# Reading the interface between a minibinder and arginase

The target is arginase from Pasteurellaceae: MRSLQFINILSDIGAGKLGARQGVQQLWEKARVIYPHQRCTELSIDTVPTVYHNVKNEAKHIDKLTSFFQHQVVPSLTKLFQFPEFPIILSGDHSNAIGTLSALCNAYPNKRIGVLWIDAHSDLHTPYTTPSGNVHGMSLAAVSRQDNLLSSVRIPTSTIIEQWCKLKMLAPTSSGIRPEDIFFLGLRSYEEPELNLIEQFNIPYISAIQTRELGFKRVLNSIKHHFEAVDLLYVSFDVDALDASLIPTTGTPEPDGFTYAEIKEILDAVLTLPQLAVFEITEFNPTLVTNENYLTSIYTLLSYAIEKIQQKV

The starting design is a minibinder of 65 residues: SYRGYTEAVRELALNILENSDDPEDIEFALTLLELLKEGDYDGVLAAFREYRERRRRRRRRRRRQ

Predicted complex (target, then binder):
Amino acid sequence: MRSLQFINILSDIGAGKLGARQGVQQLWEKARVIYPHQRCTELSIDTVPTVYHNVKNEAKHIDKLTSFFQHQVVPSLTKLFQFPEFPIILSGDHSNAIGTLSALCNAYPNKRIGVLWIDAHSDLHTPYTTPSGNVHGMSLAAVSRQDNLLSSVRIPTSTIIEQWCKLKMLAPTSSGIRPEDIFFLGLRSYEEPELNLIEQFNIPYISAIQTRELGFKRVLNSIKHHFEAVDLLYVSFDVDALDASLIPTTGTPEPDGFTYAEIKEILDAVLTLPQLAVFEITEFNPTLVTNENYLTSIYTLLSYAIEKIQQKV
Amino acid sequence: SYRGYTEAVRELALNILENSDDPEDIEFALTLLELLKEGDYDGVLAAFREYRERRRRRRRRRRRQ
Repeated sequence: MRSLQFINILSDIGAGKLGARQGVQQLWEKARVIYPHQRCTELSIDTVPTVYHNVKNEAKHIDKLTSFFQHQVVPSLTKLFQFPEFPIILSGDHSNAIGTLSALCNAYPNKRIGVLWIDAHSDLHTPYTTPSGNVHGMSLAAVSRQDNLLSSVRIPTSTIIEQWCKLKMLAPTSSGIRPEDIFFLGLRSYEEPELNLIEQFNIPYISAIQTRELGFKRVLNSIKHHFEAVDLLYVSFDVDALDASLIPTTGTPEPDGFTYAEIKEILDAVLTLPQLAVFEITEFNPTLVTNENYLTSIYTLLSYAIEKIQQKV
Repeated sequence: SYRGYTEAVRELALNILENSDDPEDIEFALTLLELLKEGDYDGVLAAFREYRERRRRRRRRRRRQ
């Protein structure tokens, strides 16, 4: 039975709606009852009241996020990833993957890292292309060092560009995530700048509807083959990969997503892969709806994932 | 000053000139460099918009063939 560690990243300021930090806390409260002896490391961003009036911002809170990742997440997780315990990351919003993926690159600078992004969104926006300024929509562009300047519709301030450069440099210069080592599963909501990058790097992507049409076994085998040459696999489960009718407790719910049973089938196939190095769950925001059944449902998926990871030899 | 943006766009334009034989790409890169020299950043965004629109038209024509 494989030993585990929990890494709780309490930051939700990369999202358009606050509250996913409470999602981490609620998931951990359920997990710690069952896993009371497992190492748990908690990293929390200092959040002040965020009342923004008349602020144009091509990357909201990027200075606070950069400082948090540079001084807390990357140094701490670089060490934690070298421990024998398998890391389960409970994350507020998906911007935290900028820090956690960069830490994995720092911990293993000579390893090729693949990323399975189970998400309705690609998170391939940049400060030059973003429609919203929300950094959680930029995570994979940051860690793959993509500016996407050909798709530019904005001129970020010099301060934002400086912070963006710092995010792209959190991983070692000789390391980082190759765009072609990404696979998007559940992708169904994106803009033209993101599609331009996907096409440029021939990044595989498939929606939940397309997965049903092709057959889950065929798609999951394709995922396995895509990652055959990587040394370490980072699996990130954004809860908005679930259909909007099943998960109103996320900031950007999208129709035509996966069912709970379909997510379990995905987890069965991908969490048993020999390259598996990290599992992350993110974007659960229980403050958006007063109904504890969604916490129970999301925790059931987390518990299912943990069981599969512990069975791995 | 838009020094960070200027440096990024200049690097892109120079890379296009070094690596492309397409006359439209070359003209686009030279246009960017001229606009940067003039400090015309609205012109730079307009040039990017025009470039993306031309590529969309080329994709539609290929799909019809």

The site centres on a target loop running from D147 to T157, which offers the hydrophobic side chains of L149, L150, V153 and I155, along with serines and backbone groups able to form hydrogen bonds. Target Y128 and the helical residues S158, I161, E162 and E192 lie nearby.

Every structure and every effect on binding described here comes from computation, not experiment. Each candidate is made from, and compared with, the best design so far, called the parent.

## L45K and Y51W

What do L45K and Y51W do to complex formation?

Prediction: Complex formation is strongly disfavoured, and the parent stays.

In the parent, binder L45 rests against target V153 and I155, and binder Y51 against target L150. The candidate cannot be placed reliably, so its contacts are unknown. A charged lysine plausibly suits that hydrophobic patch poorly, though the bulkier tryptophan may contribute.

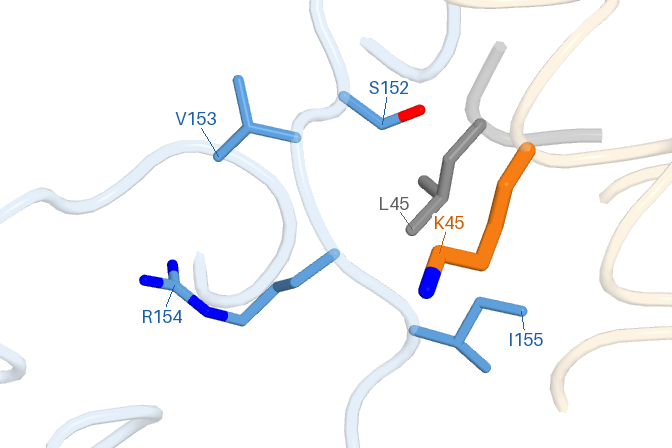
Binder mutation L45K beside target V153 and I155, with the old side chain in gray, the new one in orange and target residues in blue. Dashes in these pictures mark polar contacts in a single prediction; some don't hold up in repeat predictions, and the text doesn't count them.

## Y41D and R52T

Which binds more tightly, the parent or the candidate with Y41D and R52T?

Prediction: The parent does, by a wide margin.

Binder R52 hydrogen-bonds to the backbone of target L150 and S152 and lies against S151. The shorter threonine keeps only the bond to L150. Binder D41 still touches target I155, as the tyrosine does, but brings charge to a hydrophobic neighbour. Elsewhere, binder S1 and Y5 lose their hydrogen bonds, and Y2 moves from target I155 to E162, C165 and K166. Either mutation could underlie the loss.

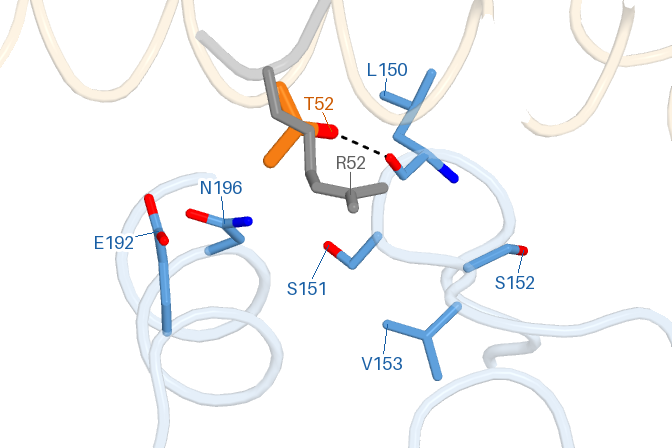
Binder mutation R52T near target L150, S151 and S152.

## L45K and F48Y

What is your call on L45K with F48Y: keep, cut or indifferent?

Prediction: Cut; modelled binding worsens sharply.

Binder F48 sits against target L149, L150 and S152, near the patch covered by binder L45. No dependable complex emerges for the candidate. Adding both a hydroxyl and a charge may make this face of the binder costly to bury.

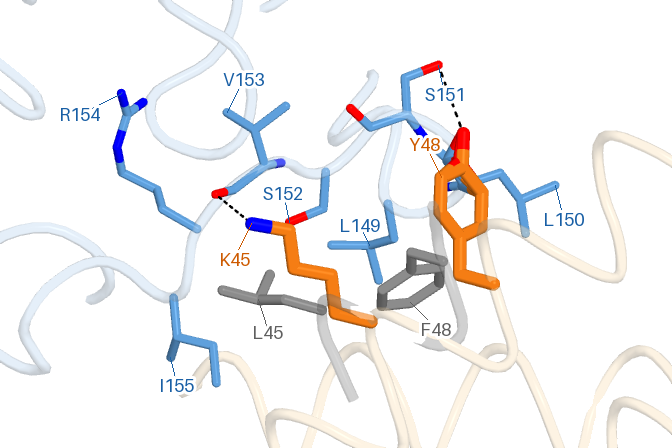
Binder mutations F48Y and L45K along target residues L149 to I155.

## L12F and L45K

How does complex formation respond to L12F and L45K?

Prediction: It is heavily disfavoured, so both are dropped.

Binder L12, on the first helix, meets target L149 and L150, where phenylalanine might crowd the fit. The candidate's position is uncertain. L45K has now fared badly with three different partners, which casts suspicion on the lysine without isolating it.

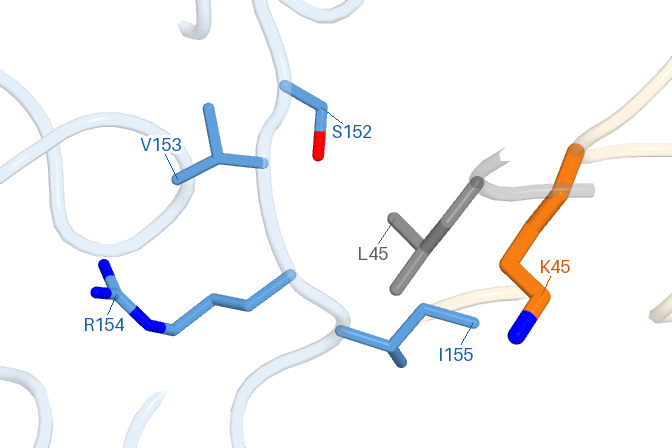
Binder mutation L45K facing target S152, V153, R154 and I155.

## Y5V and R59Y

Does the candidate with Y5V and R59Y hold the target more tightly than the parent?

Prediction: No; the parent is expected to bind far better.

Binder Y5 nestles against target Y128, I155 and P156 and hydrogen-bonds to S152. Binder R59 forms salt bridges with target E192 and E199. Without a trustworthy arrangement for the candidate, we can only infer that valine's short reach, the lost charge, or both matter.

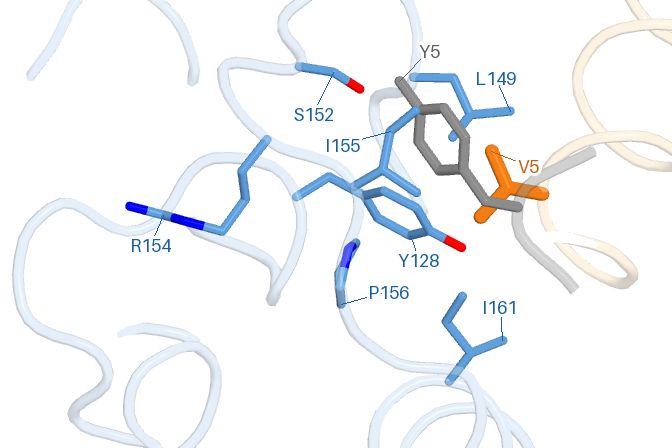
Binder mutation Y5V among target Y128, S152, I155 and P156.

## L12I and Y41W

Should we keep L12I and Y41W, cut them, or treat them as neutral?

Prediction: Cut them; computed binding is much weaker.

In the parent, binder L12 touches target L149 and L150, and binder Y41 touches target I155. The candidate finds no clear docking position. Both mutations remain hydrophobic, so shape may be the issue: isoleucine branches nearer the backbone, and tryptophan needs more room.

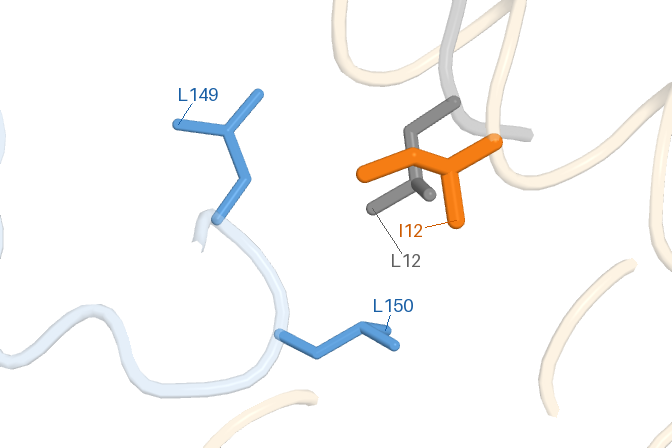
Binder mutation L12I beside target L149 and L150.

## A8W and R59W

What happens to complex formation with A8W and R59W?

Prediction: It becomes far less favourable, and the parent stands.

Binder A8 only grazes target Y128 and L149, but light contact need not mean room for tryptophan. R59W also removes the charge that pairs with target E192 and E199. Both explanations are tentative, since the candidate's placement is unresolved.

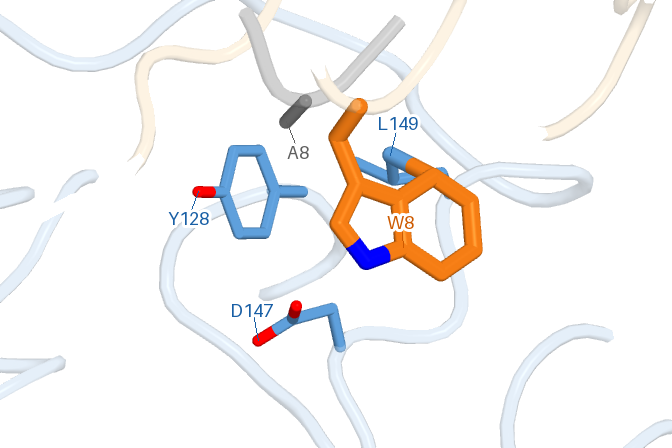
Binder mutation A8W near target Y128, D147 and L149.

## F28I and R52L

Compare the candidate carrying F28I and R52L with the parent: which binds more tightly?

Prediction: The parent, by a long way.

Binder F28 reaches from the second helix to target L150, whose backbone hydrogen-bonds with binder R52. Leucine's side chain cannot make that bond, and isoleucine is shorter than phenylalanine. The hold around L150 may therefore loosen, although no reliable structure shows it.

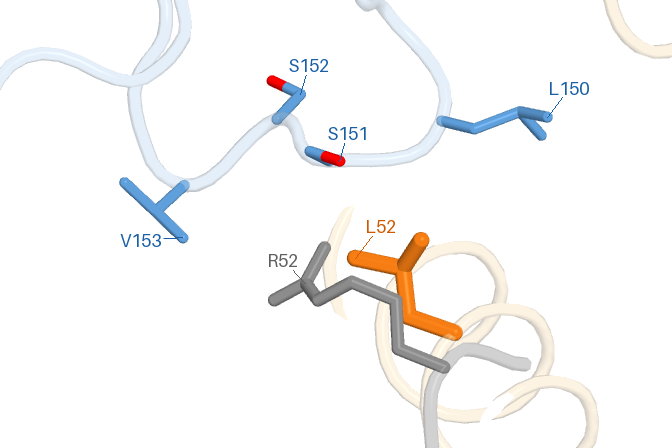
Binder mutation R52L, overlaid on the parent's pose, with target L150, S151 and S152.

## Y2A and L45S

Keep, cut or indifferent for Y2A with L45S?

Prediction: Cut; expected binding falls steeply.

Binder Y2 and L45 both cover target I155, and L45 also meets V153. How the candidate sits is unclear, but two smaller side chains would presumably leave this hydrophobic surface less well covered.

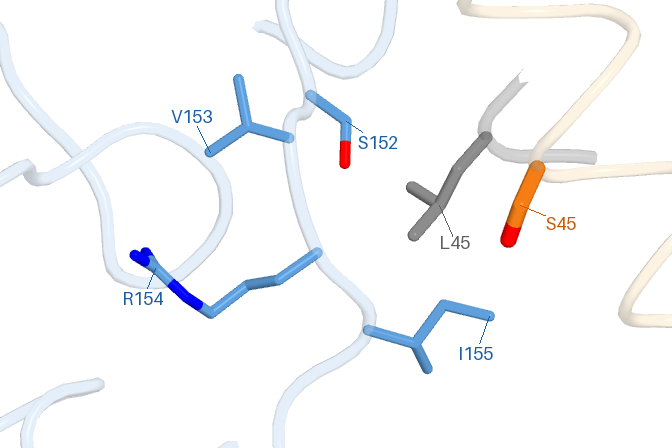
Binder mutation L45S opposite target V153 and I155.

## R3Q and Y5R

Do R3Q and Y5R favour complex formation?

Prediction: They strongly disfavour it, and neither is retained.

Binder R3 merely brushes target S158, whereas binder Y5 lies against target Y128, I155 and P156. Exchanging that ring for a flexible, charged chain seems the likelier cause, though the candidate yields no credible contacts to check.

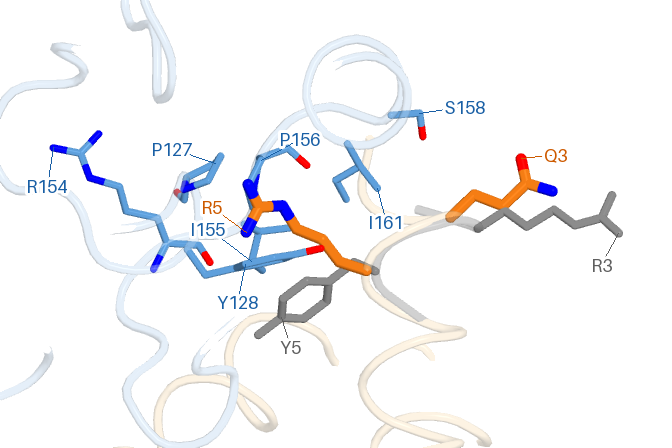
Binder mutations Y5R and R3Q, overlaid on the parent's pose, near target Y128, I155, P156 and S158.

## A8P and L45R

Which is the tighter binder, the parent or the candidate with A8P and L45R?

Prediction: The parent, and the computed gap is large.

Proline could distort the binder's first helix where A8 skims target Y128 and L149. Arginine brings charge where binder L45 meets target V153 and I155. The candidate has no well-defined bound position, and either mutation could be responsible.

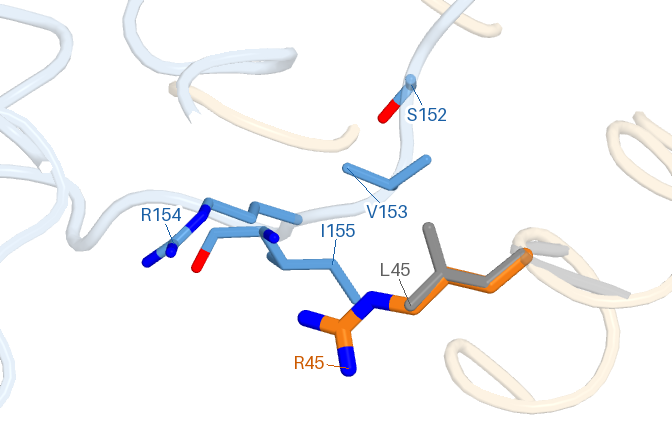
Binder mutation L45R, overlaid on the parent's pose, beside target V153 and I155.

## L30N and L45F

What is your call on L30N with L45F: keep, cut or indifferent?

Prediction: Keep; modelled binding improves, and this candidate becomes the parent.

Binder F45 retains leucine's contacts with target V153 and I155 and adds S152 and R154. A broader hydrophobic side chain plausibly covers the loop better, consistent with the poor showing of candidates carrying lysine, arginine or serine here. Binder position 30 has no lasting target contact before or after, though an indirect contribution remains possible.

Elsewhere, binder S1 shifts its backbone hydrogen bond from target S158 to E162, and binder Y2 gains contact with target S158 and I161. Binder Y5 loses its bond to target S152, and binder Y41 loosens from target I155.

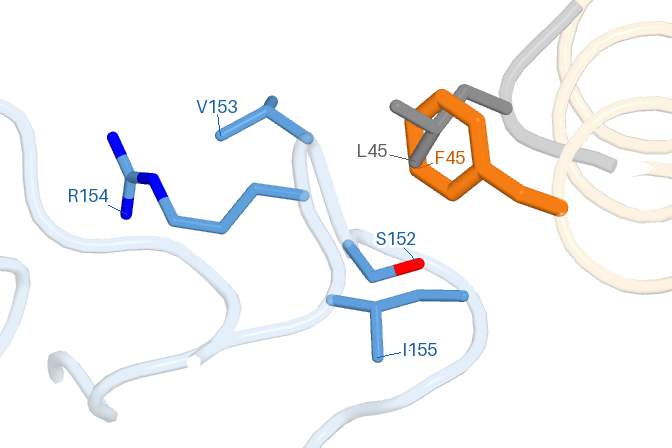
Binder mutation L45F with target S152, V153, R154 and I155.

## S1N and Y41V

How do S1N and Y41V affect complex formation?

Prediction: It is strongly disfavoured, so the parent keeps just L30N and L45F.

Binder S1's backbone hydrogen bond to target E162 gives way to a glancing contact between N1 and target S158. Binder Y2 loses its hold on target S158 and I161, and a salt bridge gained between binder R59 and target E199 apparently does not compensate. Binder position 41 hardly reaches target I155 either way. The contacts point to a loosened N-terminus, without clearing Y41V.

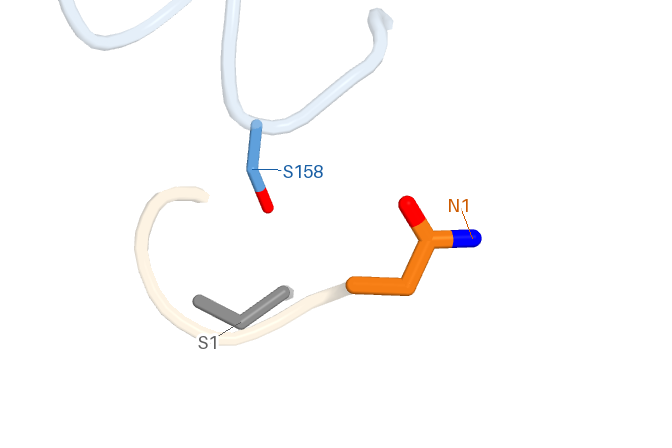
Binder mutation S1N near target S158, with the parent overlaid on the candidate's pose.

## F48I and R54E

Which binds more tightly, the parent or the candidate with F48I and R54E?

Prediction: The candidate does, by a wide margin, and both mutations are kept.

Binder I48 meets target L149 and L150, just as phenylalanine does in the parent, and binder position 54 makes no consistent target contact in either form. Binder R52 regains contact with target S151, while binder Y5 loses one with target I161. These small shifts do not explain so large a gain. Isoleucine may fit more comfortably, or glutamate may ease repulsion within the arginine-rich third helix.

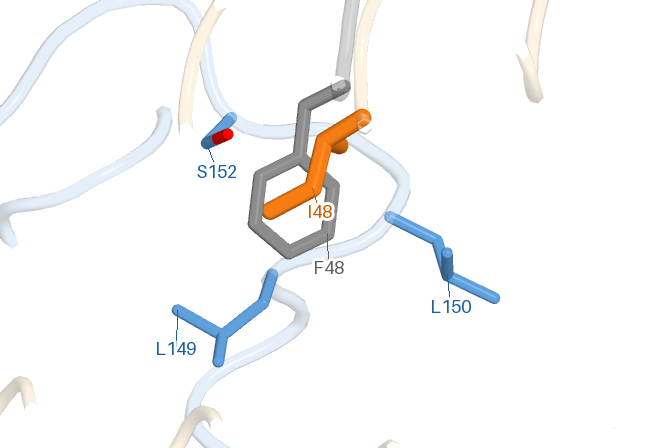
Binder mutation F48I beside target L149, L150 and S152.

## What this target wants from a binder

The best design carries L30N, L45F, F48I and R54E, and is predicted to bind far better than the start, with a confidently modelled interface.

Its sequence is: SYRGYTEAVRELALNILENSDDPEDIEFANTLLELLKEGDYDGVFAAIREYREERRRRRRRRRRQ

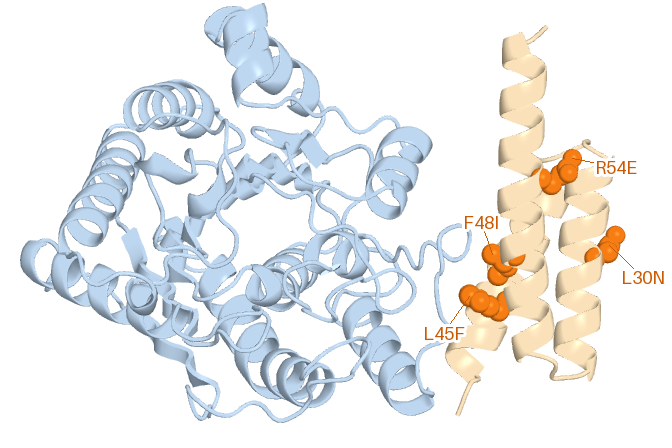
The final complex, with the target in pale blue, the binder in pale orange and side chains that differ from the start as orange spheres.

The predictions favour hydrophobic cover along the target loop. Binder V9, L12, F28, I48 and Y51 gather around target L149 and L150, while the aromatic rings of binder Y2, Y5 and F45 surround target I155. Position 45 appears to suit a broad nonpolar ring, whereas a smaller branched side chain serves at 48.

They also favour keeping arginine at binder position 52, for its hydrogen bonds to the backbone of target L150 and S152, and serine at position 1, with its backbone hydrogen bond to target E162. The starting salt bridges from binder R56 and R59 are not among the final contacts.

The predictions argue against charged or small polar residues at binder position 45, removing the rings at 2, 5 or 28, shortening R52, and placing tryptophan or proline at 8. Candidates replacing L12, Y41 or R59 also fare badly. Because every mutation arrives with a partner, each of these single-position preferences remains an inference.